# Mutations in a minibinder for an EIIA 2 family protein

The target is a phosphoenolpyruvate-dependent sugar phosphotransferase system, EIIA 2 family protein.

Target sequence: MAEPLDRYDAELTTPDMVILELEAKDKADAATQLAERLFAAGRVSDLPGFLEHVNAREHQLATGLPGGIGLPHARSEYVSRTSIAVGIAKYGHALDFGAADGPATVILLIATPASSFSDHLEVLATLARSLSKESFRESLRRAYDAEVISELINSSLVFFDH

Starting minibinder: QEEEEEELEEIIEFLEEMADEVDNNKSKKEANQLVETFMFIVQQFVESEEEKKDYEEFKTEMKNAKSKKAMYKIMKKYLKKLRKRYKKEEEEQ

Backbone model:
């Protein structure tokens, strides 16, 4: 089912920024593949520079959450608007993001403009709260196409409007 | 500016609710998962070297916590530091 146009105009995630069956060697490779989607969508202006910021943040703290979730993220001057790229790991390709209960099968790369500290906190906190629910996590894993995933993510953040 | 302050206050209130749930949560597994999510969120407030030192102390205390009640107390203590720091910046001197 197609989403309303006003939701797409405010969307943090689009189908073009979703990778189903993600195959990555490690968390850095996953972040690179997801950032490439943000770059192709015009959300990131300097891909190597943005990735430096993501990798620097990852070195400061692990970004894994319970239930097979990885949330690599960065505030960066190379981000034009708050955006989320989503990867669903291919079976057998779960990635270690440091969560105590095991590797991640759902990875969300969150990119926020450097000027938007409150957006950064709000998006990360809201996503973390939603992802703490098993039903939400399973909905993402069971989604069979990128549009369903983008709808699920954007619906969880509908109060967030650019 | 006022809207940003309200959004940050809502996040802090959410964190306080999470801490309360740890003590009231029936499962140790569920409590540990709440703590992991709580720690992810609070680390987003960490920018300065002083804030980093406070967070690392908190992380160490949580690693050593032996009960849900200990975890709850450590979380509440850290939230007091976060509120004090956030309120100080908000009031401006």
């Amino acid at each position: 089912m197609a989403e309303p146009l006003d939701r797409y105009d405010a969307e943090l995630t689009t189908p073009d920024m979703v990778i189903l069956e993600l195959e990555a060697k490690d968390k850095a490779d996953a972040a690179t593949q997801l950032a490439e989607r943000l770059f192709a969508a015009g959300r990131v202006s300097d891909l190597p520079g943005f990735l430096e910021h993501v990798n620097a943040r990852e070195h400061q703290l692990a970004t894994g959450l319970p239930g097979g979730i990885g949330l690599p993220h960065a505030r960066s001057e190379y981000v034009s608007r708050t955006s989320i790229a989503v990867g669903i790991a291919k079976y057998g390709h779960a990635l270690d993001f440091g969560a105590a209960d095991g590797p991640a099968t759902v990875i969300l790369l969150i990119a926020t403009p450097a000027s938007s500290f409150s957006d950064h906190l709000e998006v990360l906190a809201t996503l973390a709260r939603s992802l703490s629910k098993e039903s939400f996590r399973e909905s993402l894993r069971r989604a069979y196409d990128a549009e369903v995933i983008s709808e699920l993510i954007n619906s969880s953040l509908v109060f967030f409007d650019h | 500016q006022e809207e940003e302050e309200e959004e940050l206050e809502e996040i802090i209130e959410f964190l306080e609710e999470m801490a309360d749930e740890v003590d009231n949560n029936k499962s140790k597994k569920e409590a540990n998962q709440l703590v992991e999510t709580f720690m992810f969120i609070v680390q987003q407030f960490v920018e300065s070297e002083e804030e980093k030192k406070d967070y690392e102390e908190f992380k160490t205390e949580m690693k050593n916590a032996k009960s849900k009640k200990a975890m709850y107390k450590i979380m509440k203590k850290y939230l007091k530091k976060l509120r004090k720091r956030y309120k100080k910046e908000e009031e401006e001197q």

Every structure and every binding call on this page is a computed prediction, drawn from how a modelled interface was judged, and none was measured.

## Helix 1 beside Arg129, and the Phe40 pocket

The first mutant carried three mutations: Glu17 to Gln on helix 1, and Glu36 to Lys and Phe40 to Leu on helix 2. It was predicted to impair binding severely, so the starting design remained the incumbent. Glu17 had only grazed target Arg129. Glu36 had packed against target Pro66, its side chain hydrogen-bonding to the backbone of Ala100, while Phe40 had sat among target Thr63, Leu65, Leu71, His73, Leu124 and Ala128. The mutant's pose was too uncertain to read new contacts. Leu is smaller than Phe and probably filled that pocket less well, but the three mutations cannot be separated.

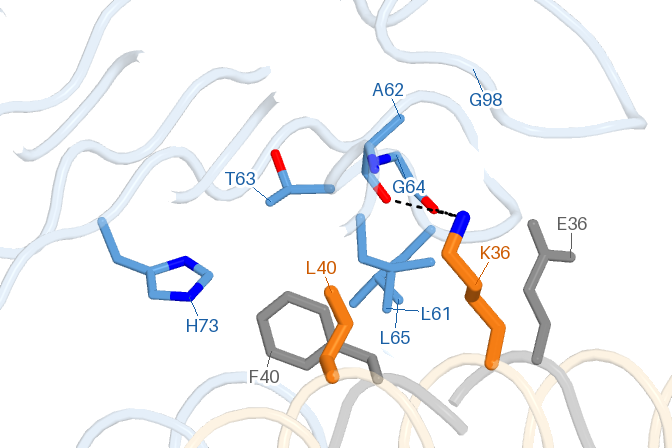
Close-up of Phe40 to Leu and Glu36 to Lys, with the old side chains gray, the new ones orange and target residues including Leu65 and His73 blue. Each close-up shows one of several predicted models, with close polar atoms joined by dashes; the text goes by what most predictions agree on, which may be fewer bonds.

The next mutant had a single mutation, Phe14 to Leu on helix 1. It was predicted to improve binding and became the incumbent. Both side chains packed on target Arg129, so the local contact hardly explains the gain. Changes nearby may: Glu7 gained a hydrogen bond to target Ser118, and Met18 now packed on Arg129. Against that, Glu10 came close to like-charged target Glu122, and Gln44 lost its hydrogen bond to His120.

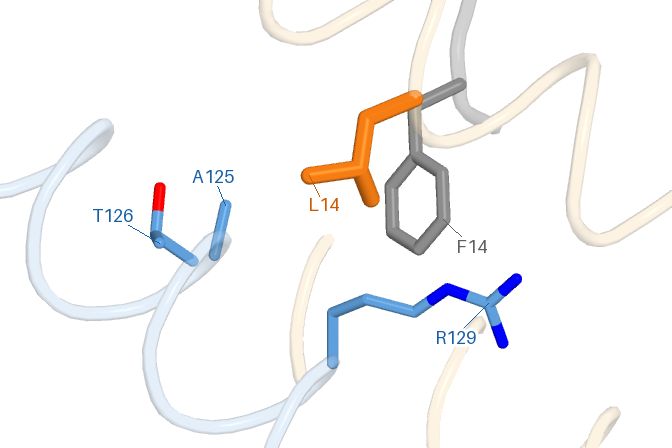
Close-up of Phe14 to Leu, with target Ala125, Thr126 and Arg129.

Asp20 to Asn, also on helix 1, was tested alone. Predicted binding was about the same, and the incumbent stayed. Neither side chain held a steady contact with the target, which probably explains why swapping a charged group for a neutral one mattered so little. Elsewhere, Glu7 lost a salt bridge with target Arg7, with no visible cost.

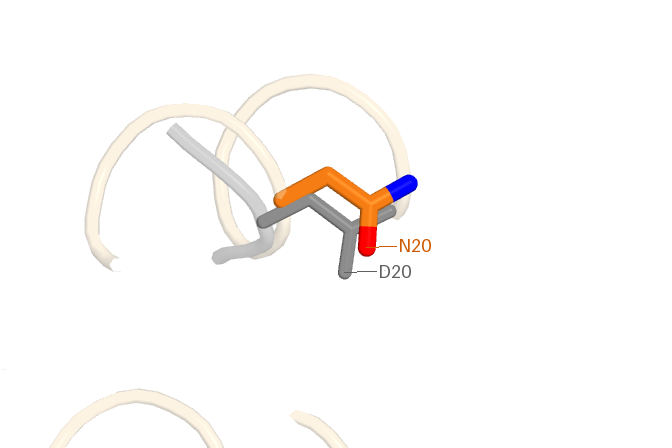
Close-up of Asp20 to Asn, with no target residue near enough to be drawn.

## The Ser118 end, helix 2 and the loop at 47

Another mutant joined Glu7 to Lys on helix 1, Phe40 to Thr on helix 2 and Glu47 to Ala in the following loop. It was expected to be a far weaker binder, and the incumbent was kept. Glu7 had paired with target Arg7 and hydrogen-bonded to Ser118, though it also lay near acidic Asp119 and Glu122. Phe40 had filled its pocket, and Glu47 had packed on target Phe117. No reliable pose emerged for the mutant. Small, partly polar Thr was probably a poor replacement for Phe in largely nonpolar surroundings, but the blame may be shared.

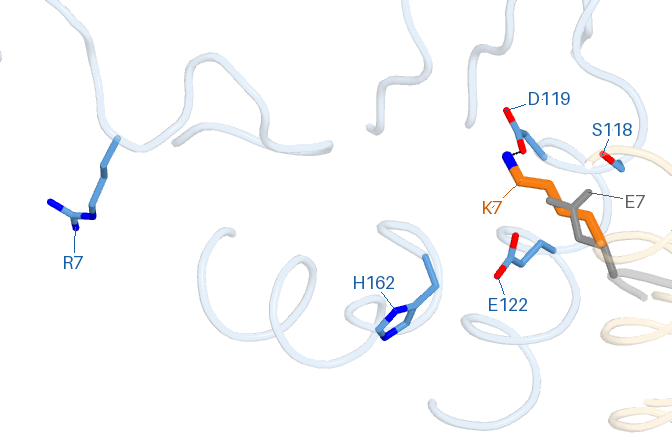
Close-up of Glu7 to Lys, with target Arg7, Ser118, Asp119, Glu122 and His162.

Glu21 to Tyr on helix 1 was then combined with Gln43 to Asn on helix 2 and Glu47 to Asn in the loop. The combination was expected to hurt binding badly, and the incumbent stood. Glu21 had formed a salt bridge with target Arg129, Gln43 had packed on Leu61, and Glu47 on Phe117. The new pose could not be trusted. Uncharged Tyr cannot replace a salt bridge, which may be part of the reason.

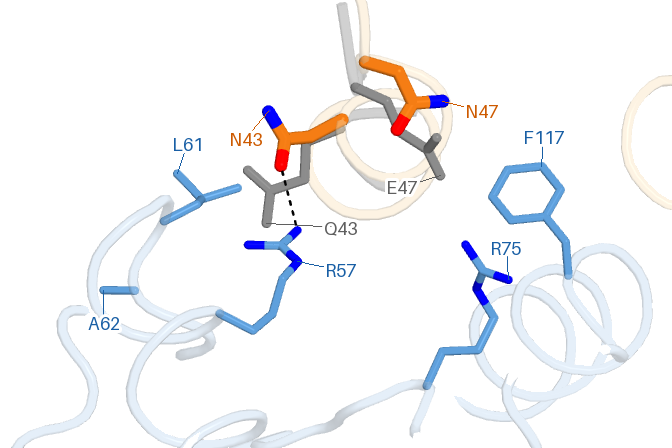
Close-up of Gln43 to Asn and Glu47 to Asn, with target residues including Arg57, Leu61 and Phe117.

The next mutant combined Leu14 to Ile on helix 1 with Phe40 to Tyr and Phe45 to Trp on helix 2. It was predicted to impair binding, and the incumbent did not change. Ile14 still packed on target Arg129, and Trp45 still packed on Leu121, as Phe45 had. Tyr40 gained hydrogen bonds to His73 and to the backbone of Leu71, but lost its packing on Ala128. The added polar group may have suited this greasy pocket poorly despite those bonds, though no single mutation was isolated.

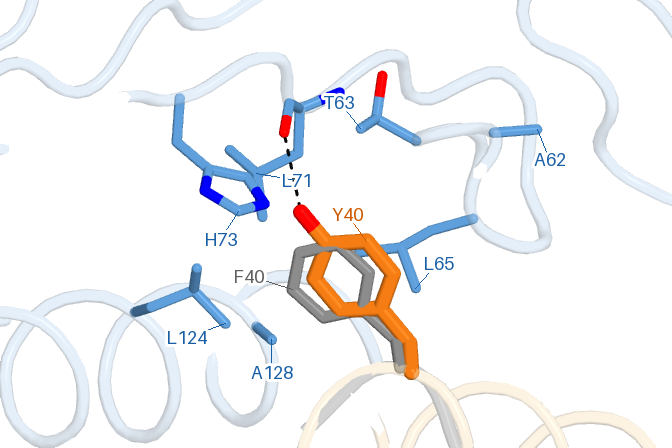
Close-up of Phe40 to Tyr, with target residues including Leu71, His73 and Ala128.

## Helix 2 from Leu34 to Gln44

Leu34 to Ile was made alone, near the start of helix 2. This mutant was expected to be a weaker binder, and the incumbent remained. Leu34 had only brushed target Arg129 and Ser132, and Ile34 had no steady contact at all. Losing so light a touch does not fully explain the result.

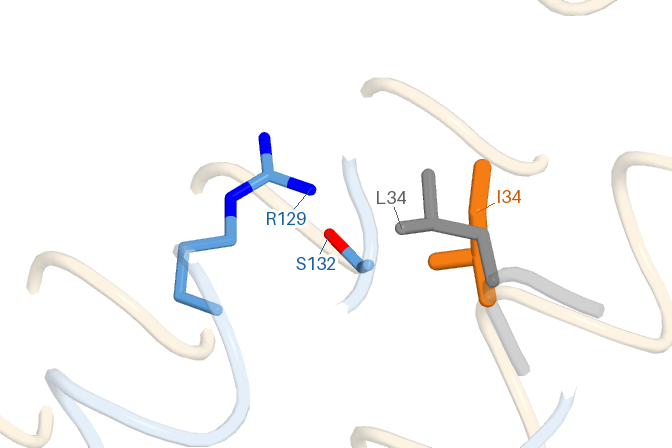
Close-up of Leu34 to Ile, with target Arg129 and Ser132.

Gln44 to Phe, further along the helix, was also tested alone. It was expected to hurt binding greatly, leaving the incumbent in place. Gln44 had hydrogen-bonded to target Arg57 and His73 while packing on Leu124. Phe44 packed on His73, Leu121 and Leu124, but its side chain cannot form such hydrogen bonds, and that loss probably outweighed the extra packing.

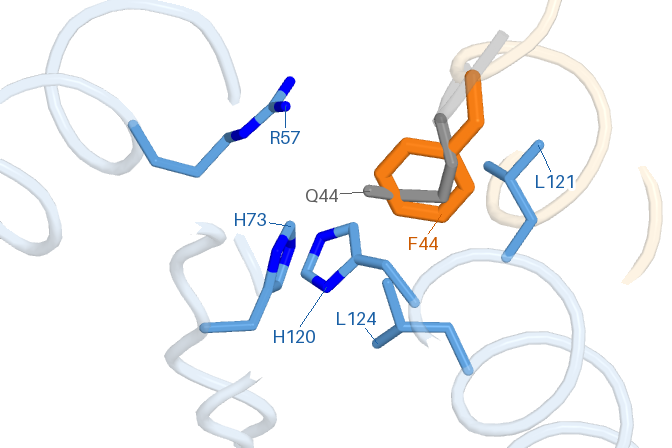
Close-up of Gln44 to Phe, with target residues including Arg57, His73 and Leu124.

## Both helices around Glu122 and Pro66

One mutant changed Glu4 to Ile and Glu7 to Ser on helix 1, and Glu36 to Leu on helix 2. It was predicted to be a much weaker binder, so the incumbent held. Ile4 only skimmed target Ser118, where Glu4 had packed. Ser7 lost the salt bridge with Arg7 and the hydrogen bond to Ser118. Leu36 still packed on Pro66 but gave up the hydrogen bond to the Ala100 backbone. Losing polar partners at 7 and 36 likely contributed, in shares that cannot be assigned.

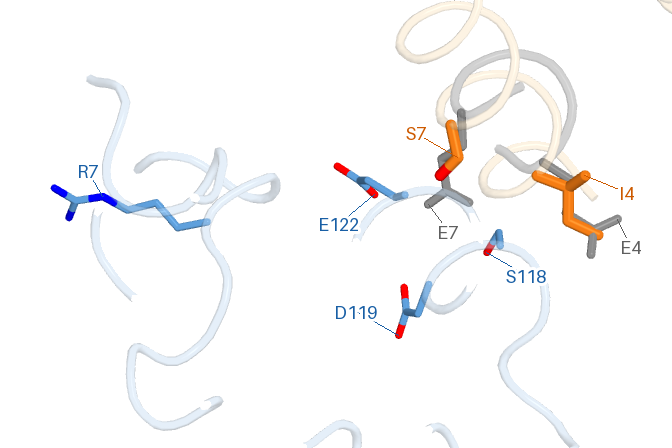
Close-up of Glu7 to Ser and Glu4 to Ile, with target Arg7, Ser118, Asp119 and Glu122.

Glu10 to Arg on helix 1, Ile41 to Val on helix 2 and Glu47 to Asp in the loop came together in another mutant. Binding was predicted to be essentially unchanged, and the incumbent stayed. Arg10 turned a like-charge clash with target Glu122 into a salt bridge. Val41 kept its packing on Ala125 but not on Ala128, and the shorter Asp47 lost Phe117. These gains and losses may have offset each other.

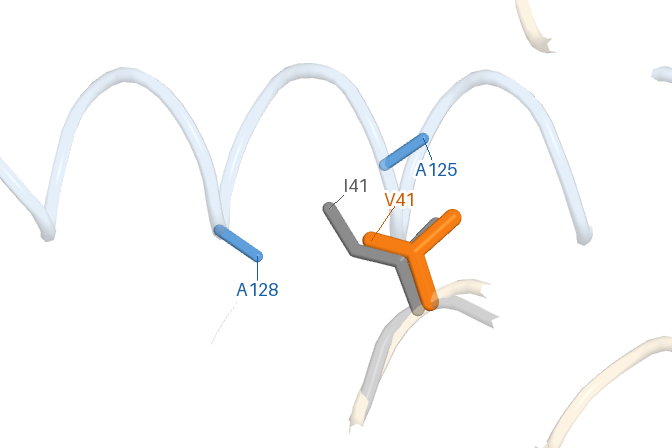
Close-up of Ile41 to Val, with target Ala125 and Ala128.

The next combination was Glu7 to Thr on helix 1 with Gln43 to Ala and Gln44 to Asn on helix 2. It was expected neither to help nor to hurt noticeably, and the incumbent was retained. Thr7 lost the salt bridge and hydrogen bond but packed on target Ser118 and Glu122. Ala43 only grazed Arg57 and Leu61. Asn44 kept the hydrogen bonds to Arg57 and His73 and the packing on Leu124, probably because it carries the same polar amide as Gln.

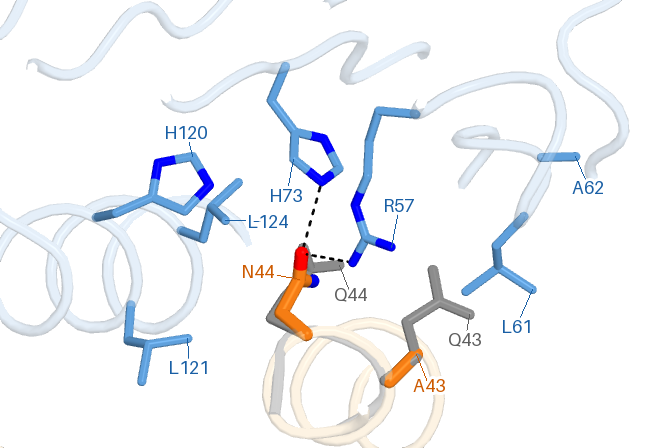
Close-up of Gln44 to Asn and Gln43 to Ala, with target residues including Arg57, Leu61 and His73.

Leu14 to Arg on helix 1 was joined by Leu34 to Ile and Ile41 to Val on helix 2. The mutant was predicted to impair binding severely, and the incumbent stood. Arg14 formed a salt bridge with target Glu122 but no longer packed on Arg129, a residue of its own charge. Ile34 lost its faint contacts, Val41 lost Ala128, and packing by Met18 on Arg129 disappeared too. Repulsion between the two arginines is a plausible cause, but not an isolated one.

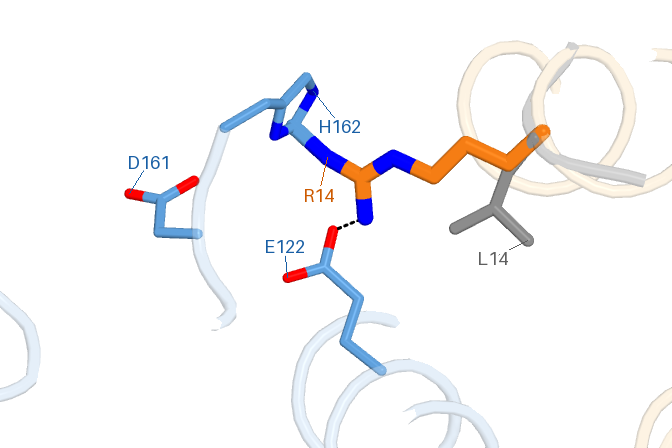
Close-up of Leu14 to Arg, the old binder laid onto the new pose, with target Glu122, Asp161 and His162.

## The end of helix 2, helix 3 and the Arg129 contact

Gln43 to Ala and Phe45 to Met on helix 2 were paired with Glu47 to Gln in the loop. Together they were predicted to improve binding, and this mutant became the incumbent. Ala43 barely reached target Leu61, Met45 packed on Leu121 as Phe45 had, and Gln47 stayed on Phe117. With contacts so similar, the model does not show why binding should improve, or which mutation mattered.

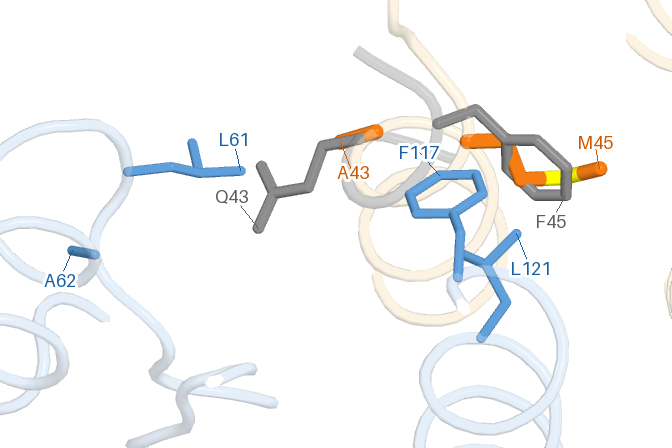
Close-up of Gln43 to Ala and Phe45 to Met, with target Leu61, Ala62, Phe117 and Leu121.

Lys53 to Glu, on helix 3, was made alone. It was predicted to leave binding about the same, so the incumbent was unchanged. Neither side chain had a steady target contact, and even a reversed charge probably had little to act on.

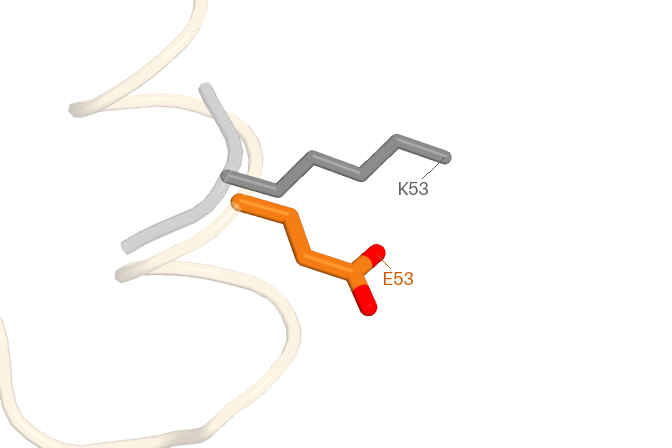
Close-up of Lys53 to Glu, with no target residue near enough to be drawn.

Glu21 to Tyr returned on helix 1, now with Gln44 to Met on helix 2 and Gln47 to Trp in the loop. The mutant was expected to be a far weaker binder, and the incumbent was kept. Its pose was unreliable. At stake were the Glu21 salt bridge with target Arg129, the Gln44 hydrogen bonds to Arg57 and His73, and the Gln47 packing on Phe117. Neither Tyr21 nor Met44 could supply the charge or amide it replaced, a likely but unseparated cause.

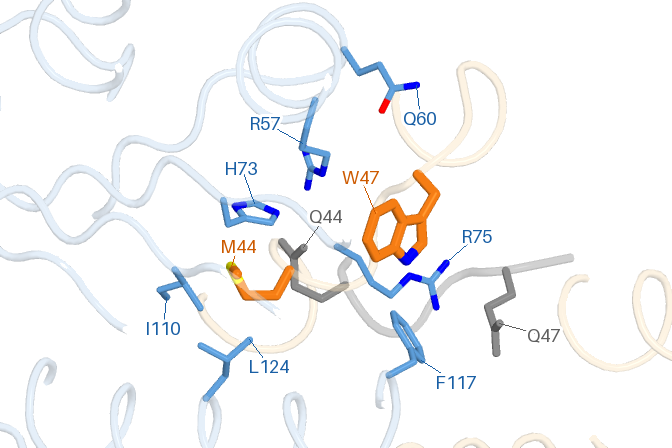
Close-up of Gln44 to Met and Gln47 to Trp, with target residues including Arg57, His73 and Phe117.

Glu10 to Gln and Glu21 to Gln on helix 1 were combined with Glu36 to Asn on helix 2. This was predicted to impair binding severely, and the incumbent stayed. Gln10 eased the like-charge contact with target Glu122, and Asn36 still packed on Pro66. Gln21 kept only a hydrogen bond to Arg129, and Phe40 lost His73 and Leu124. Trading a salt bridge for a neutral contact may have contributed.

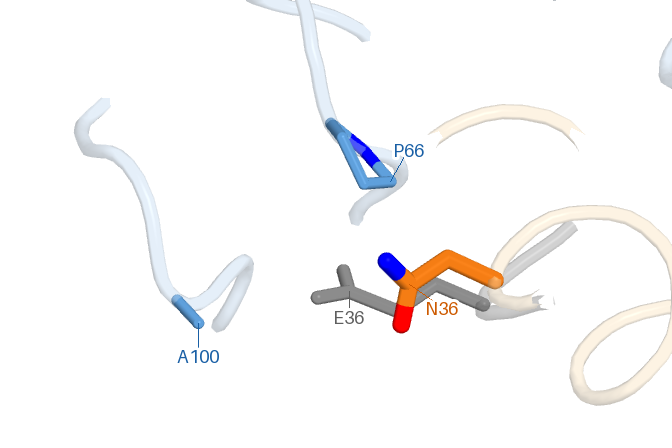
Close-up of Glu36 to Asn, with target Pro66 and Ala100.

The best design overall was therefore the mutant that added Ala43, Met45 and Gln47 to Leu14. It was expected to be a much stronger binder than the starting design.

Final minibinder: QEEEEEELEEIIELLEEMADEVDNNKSKKEANQLVETFMFIVAQMVQSEEEKKDYEEFKTEMKNAKSKKAMYKIMKKYLKKLRKRYKKEEEEQ

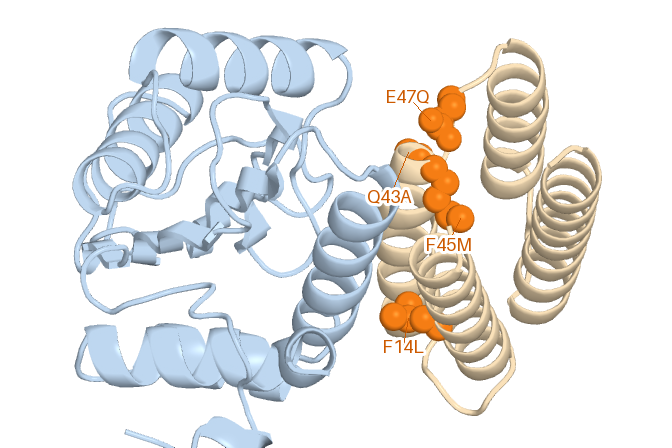
The whole final complex, target pale blue and binder pale orange, with side chains that differ from the start as orange spheres.

## What this target wants from a binder

The predictions favor a large, nonpolar aromatic at position 40, in the pocket lined by target Leu65, Leu71 and Leu124. Leu, Thr and Tyr there all appeared in weaker mutants, though always alongside other mutations. Position 44 needs an amide to reach target Arg57 and His73: Asn was tolerated in a combination, while Phe alone was strongly unfavorable.

Near target Arg129, Leu was favored over Phe at 14, and an acid at 21 is the safer choice, since every mutant that changed it fared much worse. Arg at 14 is best avoided, with the caution that it was never tested alone. Leu is also preferred to Ile at 34.

Glu36 is worth keeping beside target Pro66, although its replacements were tested only in groups. Position 7 accepted Thr in one combination, so its salt bridge does not look essential. Met at 45 and Gln at 47 belong to a favorable set whose separate effects remain unknown. Positions 20 and 53, away from the target, offer little to gain.